The target is a CDI immunity protein domain-containing protein from Bacillota: MFMNEKKIMDNEWNKNFIKGIFINKSRIMKCIDVILTKEEVVFDDVCMIATYSTYEDSDPEQCEMDEVVLSMEFAGYPEELSYLKYKEFFKLIEYGLEEKISRFEESEKEEILKELEKARSLVG

The starting design is a minibinder of 92 residues: PSLYQIKRAETMKKTIDIIKEGLSIEKLEEIKDDIKEYLEEPDIRYLLYLIGKYADKNKELYLKYLDFLKKNTDDRFNDDIEKLKEKVKKIR

Predicted complex (target, then binder):
Amino acid sequence: MFMNEKKIMDNEWNKNFIKGIFINKSRIMKCIDVILTKEEVVFDDVCMIATYSTYEDSDPEQCEMDEVVLSMEFAGYPEELSYLKYKEFFKLIEYGLEEKISRFEESEKEEILKELEKARSLVG
Amino acid sequence: PSLYQIKRAETMKKTIDIIKEGLSIEKLEEIKDDIKEYLEEPDIRYLLYLIGKYADKNKELYLKYLDFLKKNTDDRFNDDIEKLKEKVKKIR
Repeated sequence: MFMNEKKIMDNEWNKNFIKGIFINKSRIMKCIDVILTKEEVVFDDVCMIATYSTYEDSDPEQCEMDEVVLSMEFAGYPEELSYLKYKEFFKLIEYGLEEKISRFEESEKEEILKELEKARSLVG
Repeated sequence: PSLYQIKRAETMKKTIDIIKEGLSIEKLEEIKDDIKEYLEEPDIRYLLYLIGKYADKNKELYLKYLDFLKKNTDDRFNDDIEKLKEKVKKIR
């Protein structure tokens, strides 16, 4: 299966993905925590973030150990995937927070930024 | 799946098909109330992505799709819709 041909989503897709899931603090924190735990997160029936541990070695969707897979699956359409190195994923999270972070209460903002700094230290 | 999730999926499929095929704005108007009621933020963000992807097929029509979404969705999308409108206007 040509995952790359079917699932090479461009940067515009990535931008819309991250903005679509960054609707509240809980989802933002879960997204950041993927970098810390290296474990998948399911947001709803449409959106999830997968990691190396999500897939079996034989799965055609399998990513590298240093990657996440952004996934959208609308009913009746093939799954759309984007493969990002953790460093690229971190930059995408920063992009998603640019306009949203100021809208949180100060304690919530501090909590988000603290978690972001933990993730930053892991990606280098 | 819940009745809500069924309606969400059906509405999203119709909307995606309209945008991909470049059907008339009247087709979106026909399902306006369902779009307002059932589509969620990831759905709307994906529709903005699709409009940007297909806009070179018919610049004028896809600008109408953007105006439709601005009018019929939450104002949280307004800035991104206006940015995308400017990008589409620059297409040859």

The site combines loops, strands and helices. The binder's helix 1 lies against the target's aromatic loop residues Phe74 and Tyr77. Helix 3 covers a helical stretch of the target that includes Asn16, Lys19 and Gly20, and reaches its strands at Cys47, Met72 and Glu80. Helix 5 makes salt bridges to the target's Lys19 and Glu99. Every structure and effect described here is computed, not measured. Each mutant of the binder is compared with its parent, the best design so far.

Mutating arginine 76 to tyrosine, in helix 5, gives a far poorer predicted binder. The arginine has no stable partner, whereas the tyrosine hydrogen-bonds to the target's Lys100. Elsewhere, binder Tyr49 loses contact with target Met9, but these small changes hardly explain the drop.

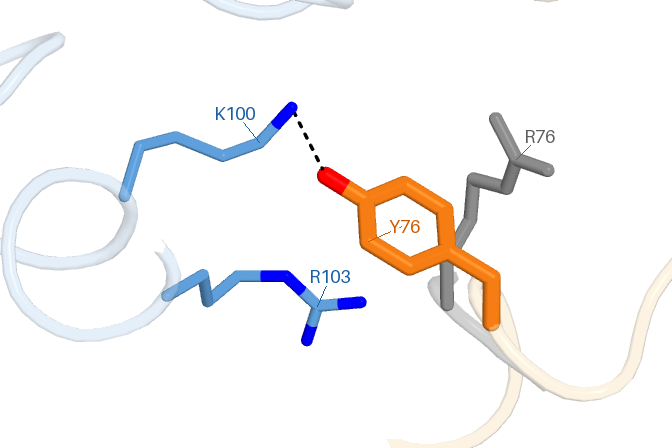
Arginine 76 (gray) to tyrosine (orange), with the target's Lys100 and Arg103 (blue). In every panel, a dashed line is a polar contact in that particular model; the discussion ignores those that don't recur across predictions.

Glutamate 41 to alanine, in helix 3, comes out far behind in the prediction. The glutamate rests against the target's Ile23, and with the shorter side chain the binder has no reliable placement. The starting interface may be too marginal to spare that contact.

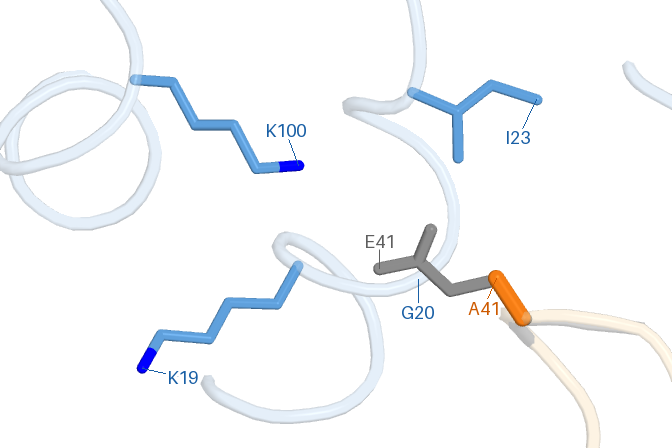
Glutamate 41 to alanine, overlaid on the parent's pose, with target Lys19, Gly20, Ile23 and Lys100.

Isoleucine 16 to lysine, in helix 1, is predicted to weaken binding greatly. The isoleucine lies against the target's Phe74 and Tyr77, while the mutant cannot be positioned with confidence. A charged amine is probably costly to bury beside these rings.

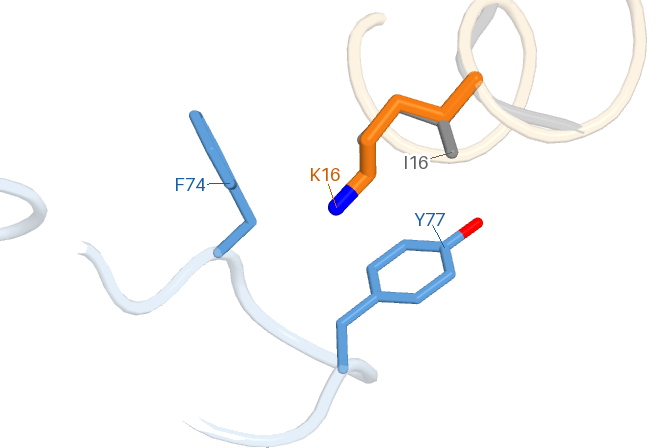
Isoleucine 16 to lysine, overlaid on the parent's pose, with target Phe74 and Tyr77.

On changing arginine 45 to tyrosine, in helix 3, the modelled interaction gets much stronger. Both side chains cover the target's Asn16, Lys19 and Gly20, but arginine brings a positive charge close to that lysine. The neutral ring probably removes the repulsion while keeping the packing, and binder Glu41 also gains a salt bridge to target Lys100. This mutant becomes the parent.

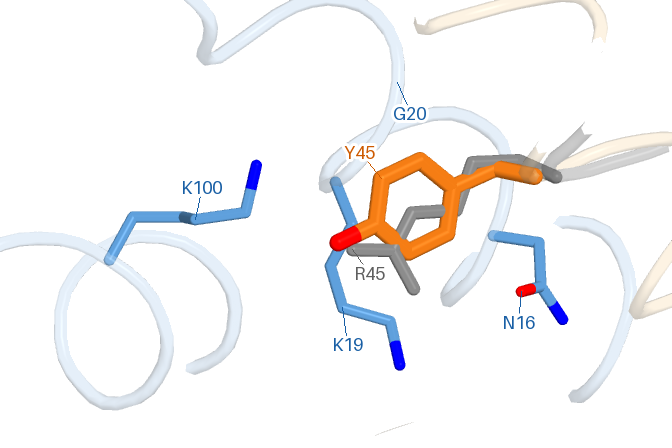
Arginine 45 to tyrosine, with target Asn16, Lys19, Gly20 and Lys100.

Alanine 9 to isoleucine, in helix 1, falls far behind in the prediction. The alanine only grazes the target's Ala75, and the isoleucine makes fuller contact with it. Added contact need not help: a branched side chain may crowd this loop.

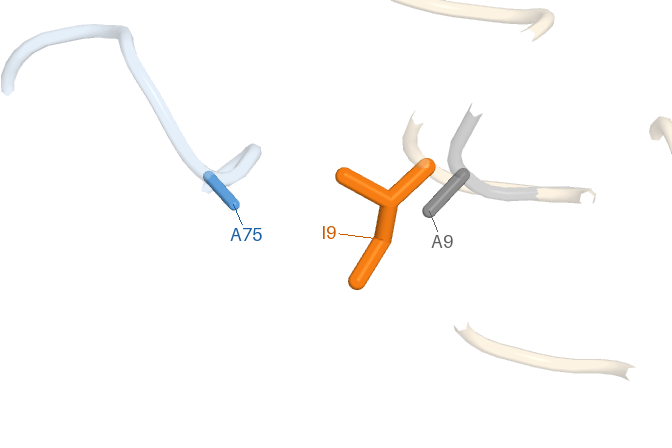
Alanine 9 to isoleucine, with target Ala75.

Tyrosine 45 to asparagine makes a much poorer predicted binder, with no well-defined place on the target. The small amide presumably cannot replace the ring's broad contact with the target's Asn16, Lys19 and Gly20, so neutrality alone seems insufficient here.

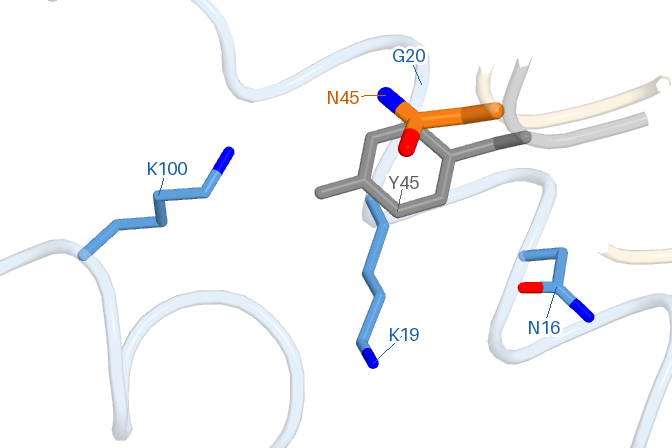
Tyrosine 45 to asparagine, with target Asn16, Lys19, Gly20 and Lys100.

Mutating aspartate 80 to tyrosine, in helix 5, is predicted to weaken binding sharply. The aspartate forms a salt bridge with the target's Lys19, although it also lies near the target's negative Glu99. The mutant's placement is uncertain, suggesting that the bridge outweighs the repulsion or that the ring does not fit.

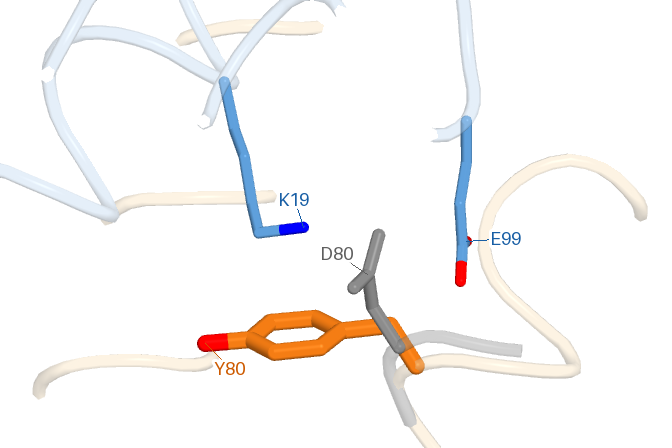
Aspartate 80 to tyrosine, with target Lys19 and Glu99.

Arginine 76 to tyrosine, now on the parent carrying Tyr45, comes out ahead in the prediction. The tyrosine keeps a backbone hydrogen bond to the target's Arg103 and adds packing against that residue. Target Lys100 exchanges its salt bridge with binder Glu41 for one with binder Asp80 and a hydrogen bond with binder Tyr45, while binder Pro42 leaves target Gly20. The mutation that hurt the starting design thus seems to need Tyr45 in place. It is carried forward.

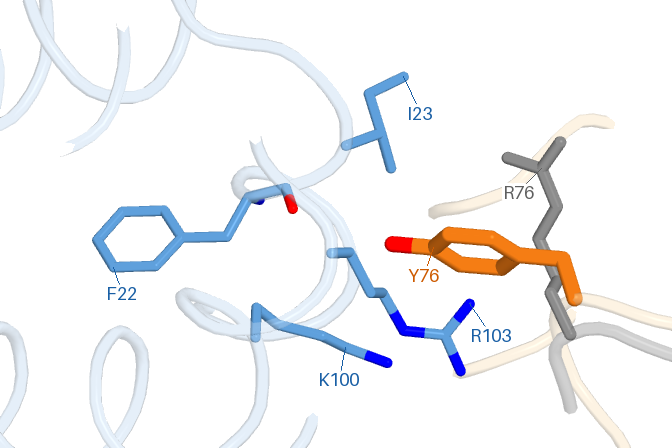
Arginine 76 to tyrosine, with target Phe22, Ile23, Lys100 and Arg103.

With tyrosine 45 to aspartate, the modelled interaction gets far weaker, and no dependable complex emerges. A carboxylate might seem to suit the target's nearby lysines, but it probably cannot make up for the ring, which both covers the target helix and extends a hydroxyl to target Lys100.

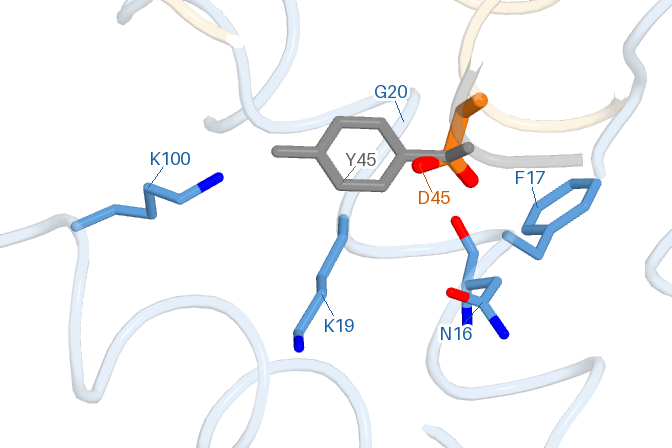
Tyrosine 45 to aspartate, with target Asn16, Phe17, Lys19, Gly20 and Lys100.

Glutamate 41 to alanine, on the parent with Tyr45 and Tyr76, yields a better predicted binder. Alanine still touches the target's Ile23. In helix 1, binder Lys13 shifts from target Tyr77 to Gly76, and binder Lys20 settles against that tyrosine. With target Lys100 held by other residues, the glutamate may be an unpaired charge where a methyl group suffices. The new parent carries all three mutations.

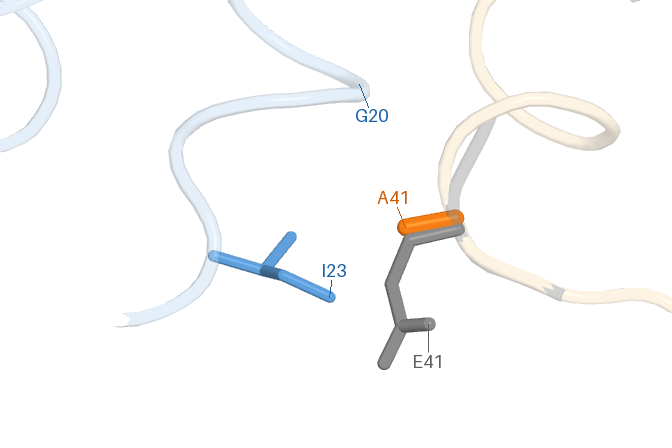
Glutamate 41 to alanine, with target Gly20 and Ile23.

Lysine 83 to arginine, in helix 5, leaves predicted binding about the same and is not kept. Either cation pairs with the target's Glu99. The arginine also approaches the target's positive Lys19, at no evident net cost.

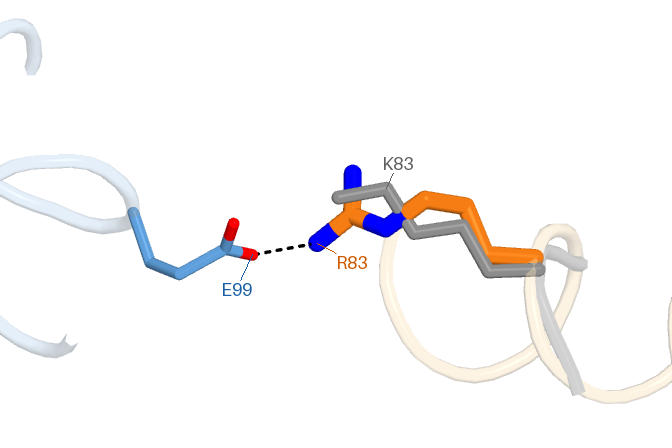
Lysine 83 to arginine, with target Glu99.

Lysine 20 to phenylalanine, in helix 1, comes out level in the prediction, so the parent stands. The lysine leans on the target's Tyr77, whereas the phenylalanine finds no lasting partner, and binder Lys13 loses target Gly76. Both contacts appear dispensable.

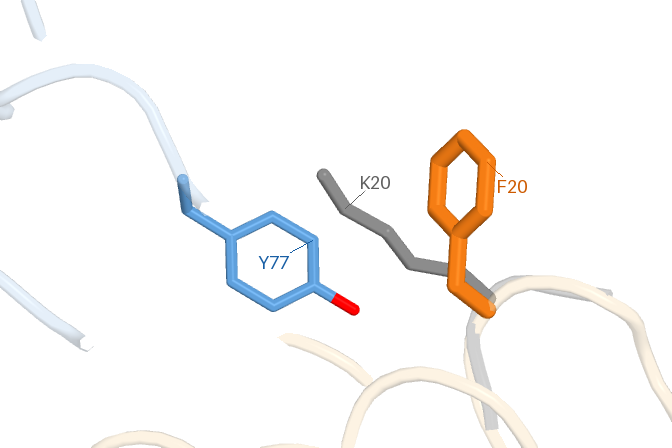
Lysine 20 to phenylalanine, with target Tyr77.

Changing isoleucine 16 to leucine makes little difference to the modelled interaction. Leucine meets the same target rings, Phe74 and Tyr77. Binder Asp17 gains a backbone hydrogen bond to the latter, and binder Lys87 loses a salt bridge with target Glu12. Isoleucine stays, but the contrast with lysine suggests that hydrophobicity matters more here than exact branching.

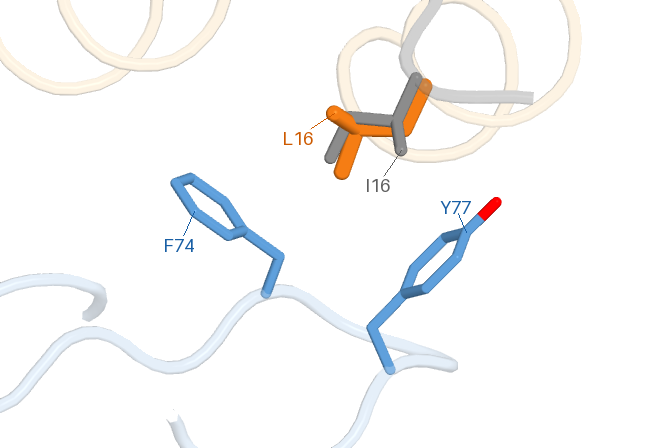
Isoleucine 16 to leucine, with target Phe74 and Tyr77.

Alanine 41 to leucine is predicted to weaken binding severely. Leucine still contacts the target's Ile23, but contacts along helix 1 rearrange: binder Arg8 loses its salt bridge to target Asp44, and binder Lys13 replaces Lys20 against target Tyr77. The larger hydrophobic group may nudge the whole binder into a poorer fit.

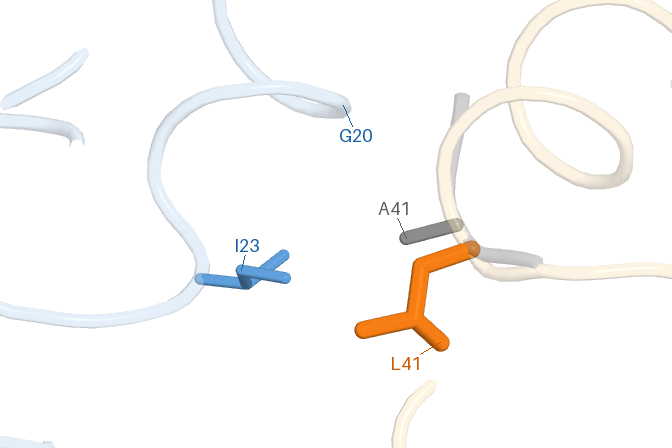
Alanine 41 to leucine, with target Gly20 and Ile23.

Tyrosine 76 to leucine gives a comparable predicted binder and is not adopted. In this parent the tyrosine lies against the target's Ile23 as well as Arg103. Leucine keeps both contacts without the backbone hydrogen bond, and binder Asp80 gains packing against target Lys19. Nonpolar bulk therefore seems sufficient at position 76.

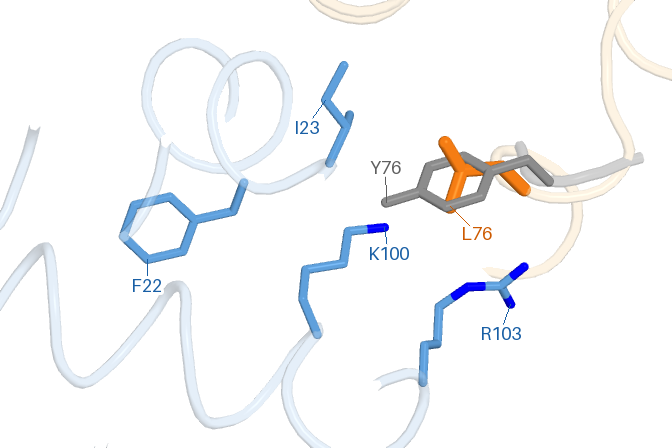
Tyrosine 76 to leucine, with target Phe22, Ile23, Lys100 and Arg103.

After aspartate 17 to tryptophan, in helix 1, the modelled interaction is essentially unchanged. The aspartate's hydrogen bond to the target's Tyr77 disappears, and the indole makes no consistent contact. Binder Lys20 also leaves that tyrosine, while binder Tyr49 picks up target Asp10. The hydrogen bond appears to count for little, and the parent is retained.

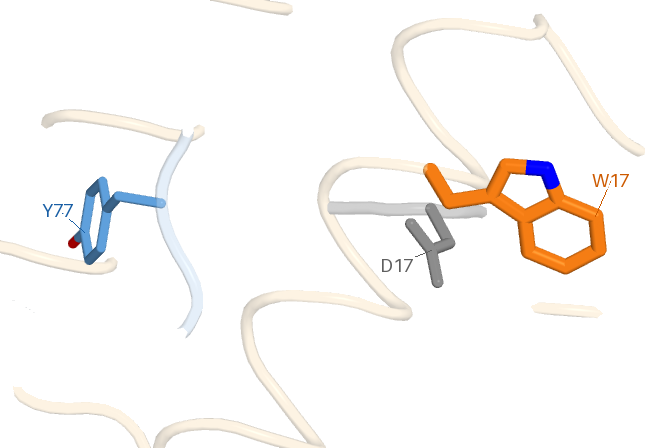
Aspartate 17 to tryptophan, with target Tyr77.

Returning tyrosine 45 to arginine puts the mutant far behind in the prediction. Arginine covers the same target residues and even hydrogen-bonds to Asn16 among them. However, it lacks the bond to target Lys100 and again places positive charge beside target Lys19, which supports repulsion as a cause.

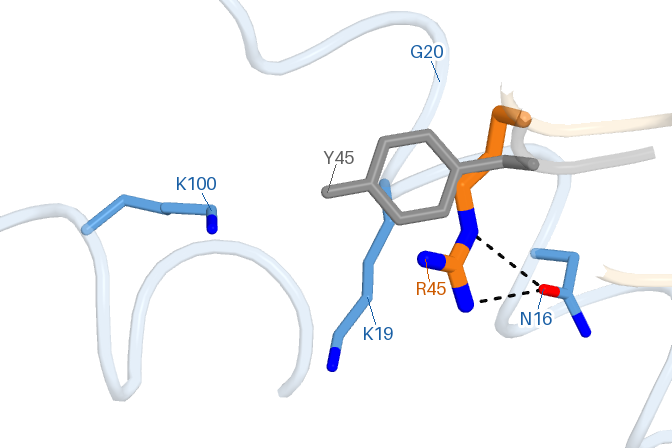
Tyrosine 45 to arginine, with target Asn16, Lys19, Gly20 and Lys100.

Proline 42 to threonine, in helix 3, has no clear effect on predicted binding and is not carried forward. Threonine keeps the contact with the target's Cys47 and adds one with its Gly20, while binder Lys13 regains target Tyr77. The proline ring does not seem essential.

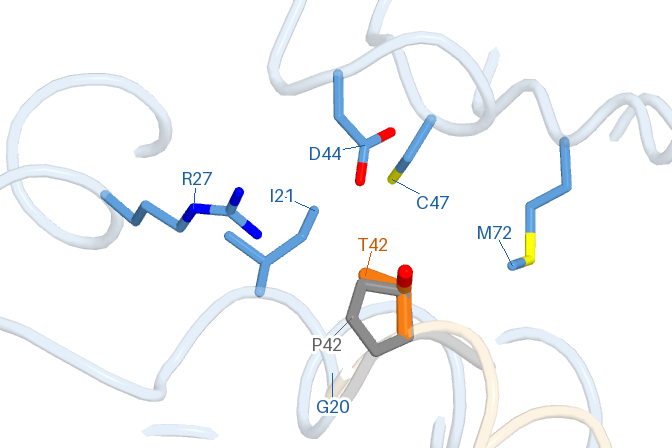
Proline 42 to threonine, with target Gly20, Ile21, Arg27, Asp44, Cys47 and Met72.

The best design of the series combines glutamate 41 to alanine, arginine 45 to tyrosine and arginine 76 to tyrosine. It is a far better predicted binder than the start, and its interface is modelled with confidence.

Its sequence is: PSLYQIKRAETMKKTIDIIKEGLSIEKLEEIKDDIKEYLEAPDIYYLLYLIGKYADKNKELYLKYLDFLKKNTDDYFNDDIEKLKEKVKKIR

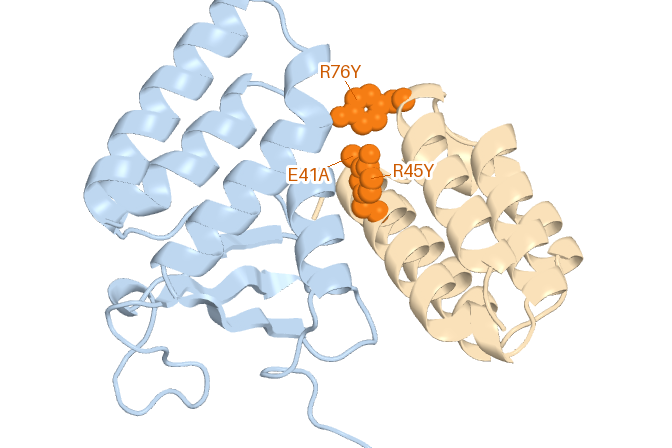
The final complex, with the target pale blue, the binder pale orange and the side chains that differ from the start as orange spheres.

Against this target, the predictions favor a binder with tyrosine at 45, covering the target's Asn16, Lys19 and Gly20 and reaching its Lys100. They also favor an aliphatic residue at 16 against target Phe74 and Tyr77, and aspartate at 80 paired with target Lys19 and Lys100. Once Tyr45 is present, tyrosine at 76 helps against target Arg103, and with both in place alanine is preferred at 41. In that setting leucine serves equally well at 76. The binder's Met12, Tyr46 and Tyr49 also line the interface but are untested, while positions 17, 20, 42 and 83 tolerate the substitutions tried. The predictions disfavor arginine or a short polar residue at 45, lysine at 16, and the added bulk of isoleucine at 9, leucine at 41 or tyrosine at 80.